# Substitutions in an antibody Fv against a Streptomyces DUF1918 protein

The target was a DUF1918 domain-containing protein from Streptomyces.

Target sequence: MTRSSMLHREHRWLGREVEDTATGRRGTLRAIAPDGDKPRPVAWLIPTGGGTEWTTDPASLANPAPLTPDTPPAS

Starting Fv, numbered sequentially along each chain: VH: EVQLVQSGAEVKKPGSSVKVSCKASGYTFTDYSMHWVRQAPGQGLEWIGEILPEDGGTNYNQKFKDRATLTVDKSTSTAYMELSSLRSEDTAVYYCARMELHSPKLAGFDIWGQGTLVTVSS VL: DIQMTQSPSSVSASVGDRVTITCKASQGIYGGLAWYQQKPGKSPKLLIYATNKLASGVPSRFSDSGSGTDFTLTISSLQPEDFATYFCQQDFFLPFTFGGGTKVEIK

Here is the predicted structure of the unmutated complex.
């Protein structure tokens, strides 16, 4: 609910698998946050099944996947 | 022809609820998110929230999260917005509007419903 | 929330004039800026999306420029049908937010 919005911007697709159109890859959008000492926030993406995160321009995100139907809703 | 057609005007008492419908036609309903935006008389525009029709996932403006409920019926291509615990300051025109999901860039609200006036008076 | 500060609140202009409207975001919005036209009693109409993308059917006299936090809508030669209220909007971060509007009136 209340979070530090200065480091992590709320994005409509946080937690969804999205396409990174700059690379053609798909991953789960973990955060919009700075990359090290860079002042501009970037999108952080996790490959399905884990592995090394990568970053991309938030403007390159598209094609959000639907949430898994059998995923329990948060209470 | 792409259209969003909304239900008719409503007059409500404070403390009650209103449910506005928005029927989509002329496009693939699940390719676009559906958004709700309101405009009080003589005022600017205020975003209420969005719903992704494929799975019903929602994002709300926190201002409305406790009172607004967005739903869809995919079989009729219809979106709904319910606002509860109405107050006089909720008097506004309520719009539905769509936004494309498949572009790599944000597409804006390219099609809007005609608006539904909701008047809350004692 | 990202504040969208729009100026001026109104402008009085004649047919043929160049009209410029500014919009400032309280923080960077990554090109997620749209402009809408609204006439009395009507729904808003999308003019420009994703900074610099003209919506379908919108005349080329409408353009915008800007980056980061500072954006400008320009109507290069005002036409009679352009007398309306104009809104900017950021649509990148939640909640989506709109500028206060600029009413373009006949002089």
């Amino acid at each position: 609910m209340t979070r530090s919005s200065m480091l992590h911007r709320e994005h409509r697709w946080l937690g969804r698998e999205v396409e990174d159109t700059a690379t053609g890859r798909r991953g789960t959008l973990r955060a919009i946050a700075p990359d090290g000492d860079k002042p501009r926030p970037v999108a952080w993406l996790i490959p399905t099944g884990g592995g090394t995160e990568w970053t991309t321009d938030p403007a390159s995100l598209a094609n959000p996947a639907p949430l898994t139907p059998d995923t329990p809703p948060a209470s | 022809e792409v259209q969003l057609v909304q239900s008719g005007a409503e007059v409500k008492k404070p403390g009650s609820s209103v449910k506005v419908s928005c029927k989509a036609s002329g496009y693939t309903f699940t390719d676009y998110s559906m958004h709700w935006v309101r405009q009080a008389p003589g005022q600017g525009l205020e975003w209420i929230g969005e719903i992704l029709p494929e799975d019903g996932g929602t994002n709300y403006n926190q201002k409305f999260k406790d009172r607004a409920t967005l739903t869809v019926d995919k079989s009729t291509s219809t979106a709904y917005m319910e606002l509860s615990s109405l107050r006089s300051e909720d008097t506004a025109v309520y719009y539905c509007a769509r936004m494309e999901l498949h572009s790599p860039k944000l597409a804006g609200f390219d099609i809007w419903g005609q608006g539904t006036l909701v008047t809350v008076s004692s | 929330d990202i504040q969208m500060t729009q100026s001026p609140s109104s402008v009085s202009a004649s047919v043929g004039d160049r009209v410029t409207i500014t919009c400032k975001a309280s923080q960077g919005i990554y090109g997620g800026l749209a402009w809408y036209q609204q006439k009395p009693g009507k729904s808003p109409k999308l003019l420009i999306y994703a900074t610099n993308k003209l919506a379908s059917g919108v005349p080329s006299r409408f353009s915008d420029s800007g980056s980061g936090t500072d954006f400008t809508l320009t109507i290069s030669s005002l036409q009679p049908e352009d007398f309306a209220t104009y809104f900017c909007q950021q649509d990148f971060f939640l909640p989506f937010t709109f500028g206060g509007g600029t009413k373009v009136e006949i002089k």

Every gain, loss or lack of change described here, like every structure, was computed rather than measured.

1. The first mutant carried heavy H102L, in CDR-H3, where the histidine had formed a hydrogen bond with target N63. It was a poorer predicted binder than the starting design, which remained the parent sequence. The mutant could not be placed reliably on the target, so there were no new contacts to inspect. Leucine has neither the flat ring nor the polar nitrogens of histidine, and either may have mattered here.

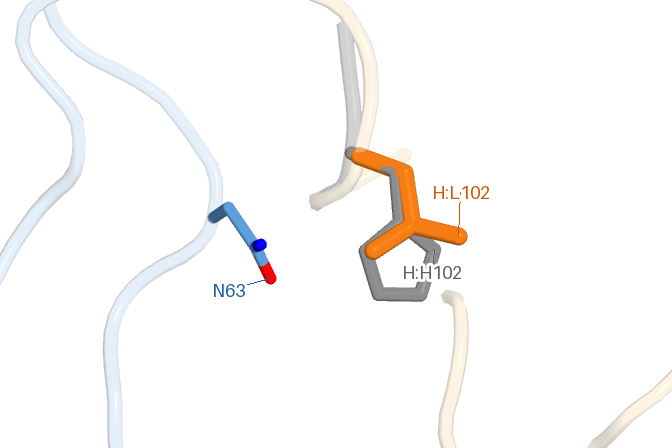
Heavy H102L is shown with target N63, with the old side chain in gray, the new one in orange and the target in blue. In every panel, a dashed line is a polar contact in that particular model; the text follows the consensus of the predictions, so the two can differ.

2. Heavy N59E put an acid in place of a CDR-H2 asparagine that had hydrogen-bonded to the backbone of target R12. The substitution was predicted to be deleterious and was dropped. No trustworthy structure of the complex emerged, which left only chemistry as a guide. Glutamate is longer than asparagine, and its charged side chain cannot donate a hydrogen bond, so it may have been unable to keep the link to the target backbone.

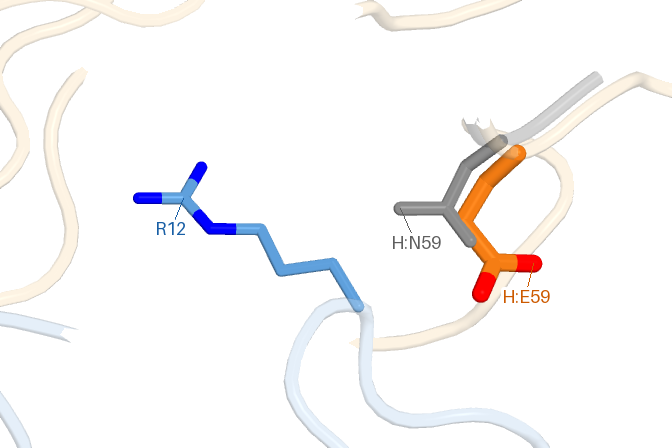
Heavy N59E is shown with target R12.

3. In CDR-H3, heavy L101F replaced a leucine that had rested against target W13 and P64 and shared a backbone-to-backbone hydrogen bond with target N63. This mutant was a far better predicted binder and became the parent sequence. The phenylalanine touched target R12, W13, R16 and P64, and its backbone bonded to W13 instead of N63. Other residues shifted too: the backbone of heavy E100 bonded to target R12, heavy H102 traded its bond with target N63 for contact with P64, and light Y30 reached target A59. Heavy P104 parted from target T21, and light F92 from target H11. The broad ring probably filled the space among the target's arginine, tryptophan and proline side chains more fully than leucine had, although the wider rearrangement may also have contributed.

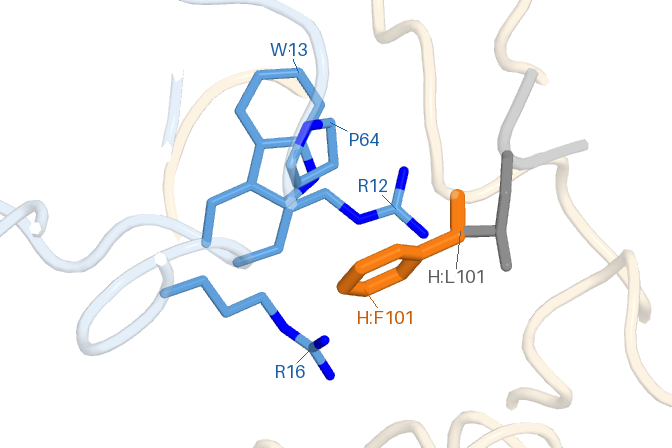
Heavy L101F is shown with target R12, W13, R16 and P64, with the old binder laid onto the new pose.

4. Heavy L52A shortened a CDR-H2 leucine that had only grazed target R16. The change was predicted to destabilize the complex, and the parent sequence was kept. Alanine made similarly faint contact with target R16. Elsewhere, heavy M99 came up against target R12, while heavy E50 lost its close packing with that arginine and heavy H102 drew away from target P64. The leucine's own contact did little to explain the result, but its bulk may have helped to hold neighboring side chains in position.

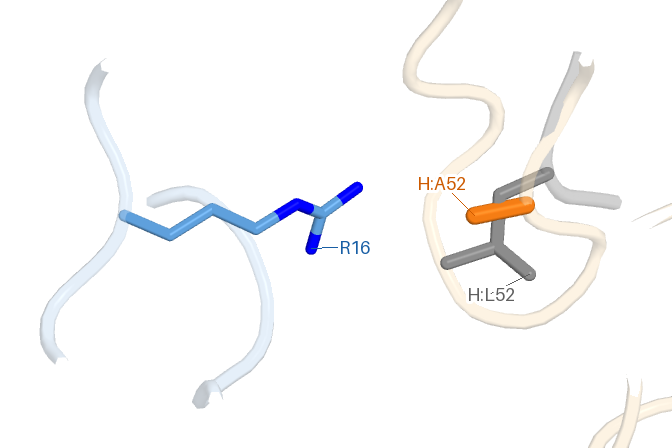
Heavy L52A is shown beside target R16.

5. Heavy H102I changed the CDR-H3 histidine, which in the parent sequence now lay against target P64. The result was a poorer predicted binder, so the histidine stayed. Isoleucine only brushed target W13 and P64. Two aliphatic replacements had now fared worse, whether or not the histidine was bonded to target N63, which suggested that its shape or polarity counted for more than that particular bond.

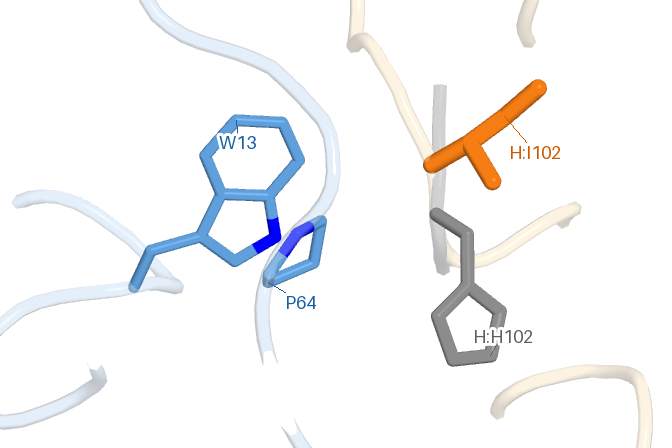
Heavy H102I is shown with target W13 and P64.

6. Light F92Y added a hydroxyl to a CDR-L3 ring that had leaned on target P58. It was predicted to be deleterious and was not carried forward. The tyrosine touched target H11 and P58 and hydrogen-bonded to the backbone of P58, while heavy H102 lost contact with target P64. The local gains did not account for the outcome. One possibility is that the new bond failed to repay the cost of stripping water from the hydroxyl and disturbing CDR-H3.

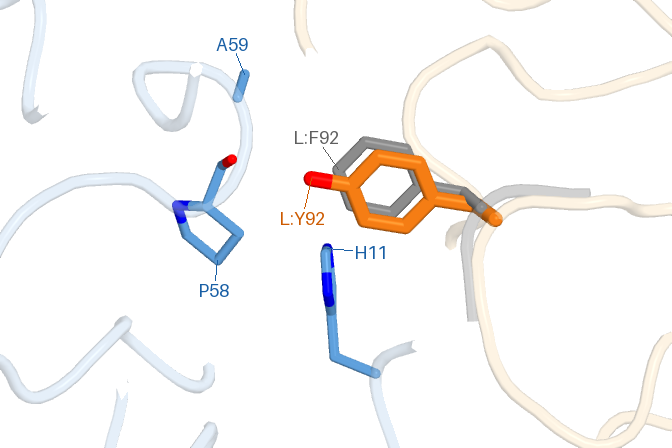
Light F92Y is shown with target H11, P58 and A59.

7. Also in CDR-L3, light L94Y replaced a leucine that had nestled against target E10, H11 and R12, with a hydrogen bond joining its backbone to that of E10. The mutant was a far poorer predicted binder than the parent sequence and was discarded. Its position on the target was too uncertain for contacts to be read. The large, rigid tyrosine may simply not have fitted where the two backbones ran so close together.

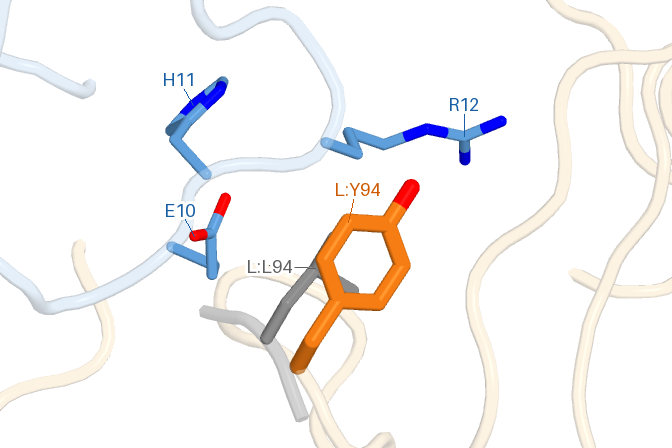
Light L94Y is shown with target E10, H11 and R12.

8. Light L94P put proline in place of the same leucine, with its contacts along target E10, H11 and R12 and its backbone bond to E10. This was predicted to destabilize the complex severely, and leucine was retained. Proline touched only target H11, and the backbone bond was gone. Because proline has no amide hydrogen to donate and restricts the shape of a loop, it probably broke the backbone pairing and pulled the side chain contacts away with it.

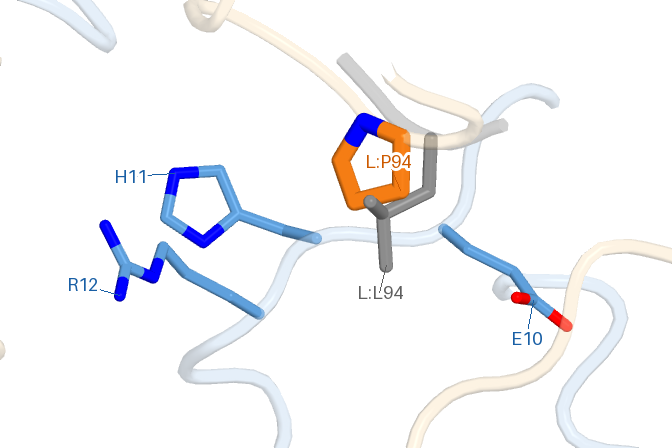
Light L94P is shown beside target E10, H11 and R12.

9. Heavy F101T exchanged the CDR-H3 phenylalanine for a small polar residue. The ring had contacted target R12, W13, R16 and P64, and the backbone had bonded to W13. Compared with the parent sequence, this was a poorer predicted binder, and it was set aside. Threonine made only glancing contact with target R12, W13, N63 and P64. Heavy D55 gained contact with target P66, but heavy E100 lost its backbone bond to target R12 and heavy H102 left target P64. Threonine was probably too small to span the surface that the ring had covered.

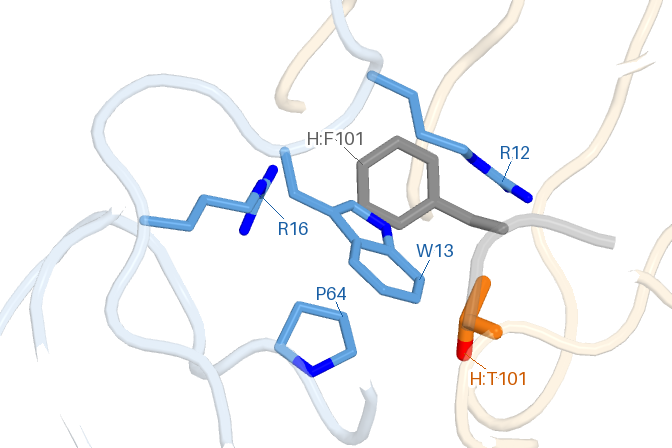
Heavy F101T is shown with target R12, W13, R16 and P64.

10. Light F96D swapped a CDR-L3 phenylalanine, which had lain against target R12, for aspartate. The substitution was predicted to be beneficial and joined heavy L101F in the parent sequence. The aspartate formed a salt bridge with target R12, which was already paired with heavy E50. Heavy M99 also met target R12, heavy D55 met target P66, and heavy F101 reached target A65. In exchange, target R12 lost its hydrogen bonds to heavy S33 and the backbone of heavy E100, along with its contact with heavy F101. An arginine can engage more than one carboxylate, and holding it with an acid from each chain plausibly outweighed those losses.

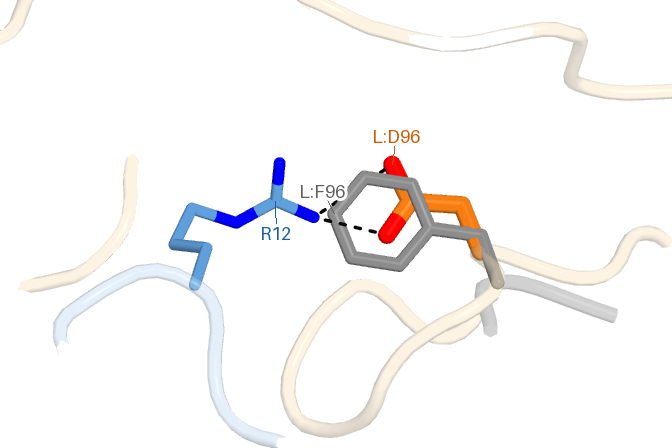
Light F96D is shown with target R12.

11. Heavy E50W placed tryptophan at a CDR-H2 position where glutamate had both pressed against target R12 and formed a salt bridge with it. The mutant was a poorer predicted binder and went no further. Tryptophan still lay against the arginine, but the salt bridge disappeared, as did the bond from heavy N59 to the backbone of target R12. Aromatic rings can stack well on arginine, yet here, as at light position 96, an opposite charge seemed to suit it better.

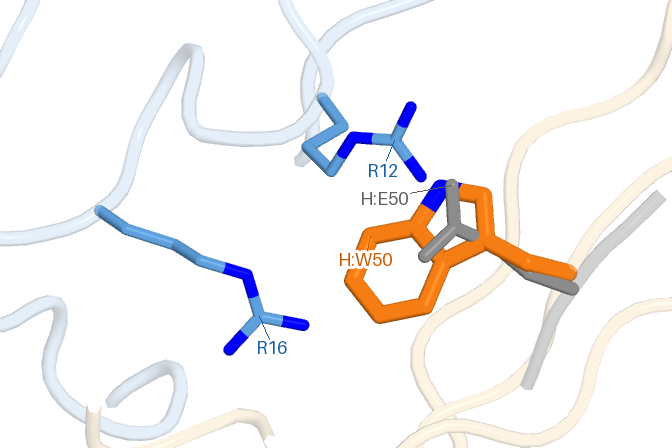
Heavy E50W is shown with target R12 and R16.

12. Heavy D55R reversed a charge in CDR-H2. The aspartate had made a salt bridge with target R16, touched target P66 and L67, and hydrogen-bonded to the backbone of L67. The reversal was predicted to be strongly deleterious, leaving the parent sequence unchanged. All of those contacts gave way to a hydrogen bond with target T68. Heavy E54 also lost target P66, heavy N59 lost its bond to the backbone of target R12, and heavy F101 lost target A65. A long, positive side chain was probably repelled by target R16, and the disturbance appeared to spread through CDR-H2 and into CDR-H3.

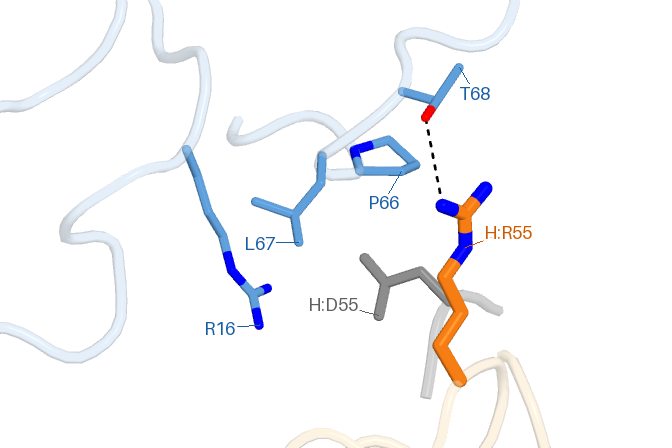
Heavy D55R is shown with target R16, P66, L67 and T68.

13. Heavy F101Y added a hydroxyl to the CDR-H3 ring, which by now sat against target R16, P64, A65 and P66. The addition was predicted to destabilize the complex, so phenylalanine remained. Of those partners, tyrosine kept only P64. Heavy S103 lost a backbone bond with target N63, and heavy L106 lost contact with target R12. The site may have offered the hydroxyl neither room nor a partner, forcing the ring out of position.

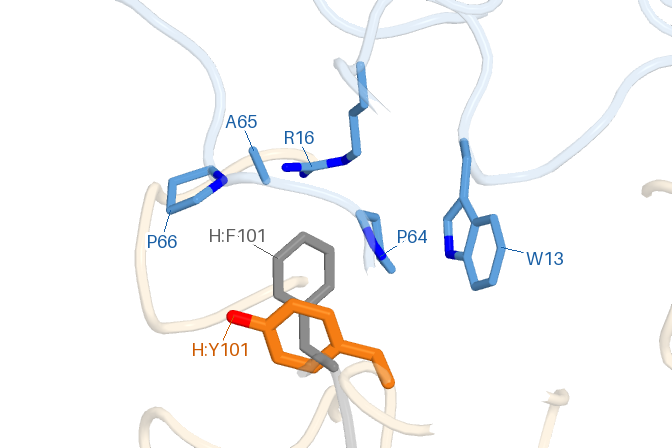
Heavy F101Y is shown with target W13, R16, P64, A65 and P66.

14. Light L94I replaced the CDR-L3 leucine with its isomer. The leucine had still been touching target E10, H11 and R12 and pairing with the backbone of E10. This substitution was predicted to be neutral and was not adopted. Isoleucine preserved the backbone bond and the contacts with target E10 and R12, though not with H11. Set beside tyrosine and proline, it suggested that the position needed a medium-sized aliphatic side chain on a backbone free to hydrogen-bond.

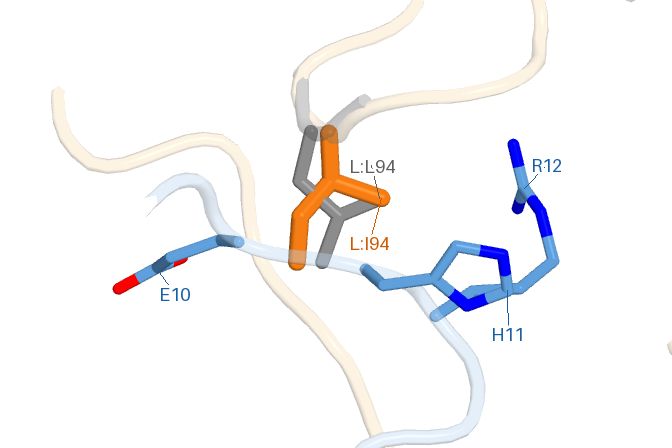
Light L94I is shown with target E10, H11 and R12.

15. Heavy S103I enlarged a CDR-H3 serine whose backbone had hydrogen-bonded to the backbone of target N63. Predicted binding was essentially unchanged, and the parent sequence kept its serine. Isoleucine made the same bond and added no new contact. Since the interaction ran through the main chain, the choice between these side chains probably mattered little.

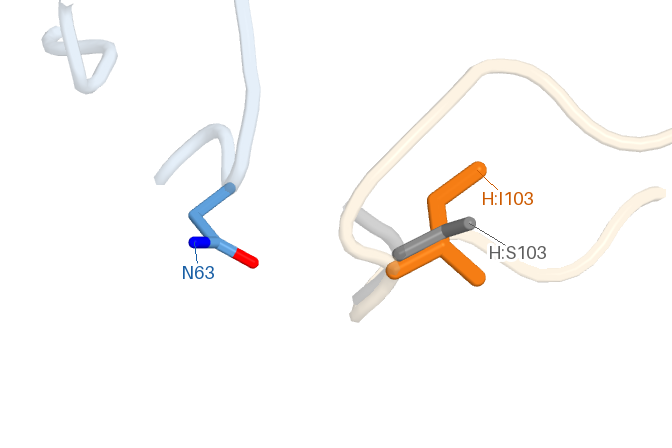
Heavy S103I is shown with target N63.

The best design overall combined heavy L101F with light F96D. It was a far better predicted binder than the starting Fv, although confidence in its modelled interface was only moderate.

Final sequence: VH: EVQLVQSGAEVKKPGSSVKVSCKASGYTFTDYSMHWVRQAPGQGLEWIGEILPEDGGTNYNQKFKDRATLTVDKSTSTAYMELSSLRSEDTAVYYCARMEFHSPKLAGFDIWGQGTLVTVSS VL: DIQMTQSPSSVSASVGDRVTITCKASQGIYGGLAWYQQKPGKSPKLLIYATNKLASGVPSRFSDSGSGTDFTLTISSLQPEDFATYFCQQDFFLPDTFGGGTKVEIK

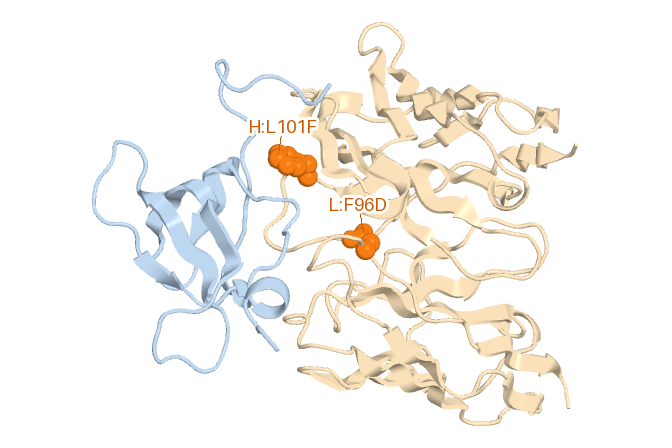
The whole final complex is shown with the target in pale blue, the binder in pale orange and the side chains changed by heavy L101F and light F96D as orange spheres.

Taken together, the predictions favored a binder that met the target's R12 and R16 with acids: heavy E50 and light D96 for R12, and heavy D55 for R16. At heavy position 101 they favored phenylalanine over leucine, threonine or tyrosine, its ring lying against target R16 and the stretch from P64 to P66. Light position 94 was best served by leucine or isoleucine, with its backbone paired to target E10. In supporting roles, heavy L52, N59 and H102 and light F92 were each preferred to the alternatives tried, while heavy position 103 accepted serine or isoleucine. The predictions argued against replacing the acids with aromatic or positive side chains, adding hydroxyls to the rings at heavy 101 and light 92, and putting proline or tyrosine at light 94.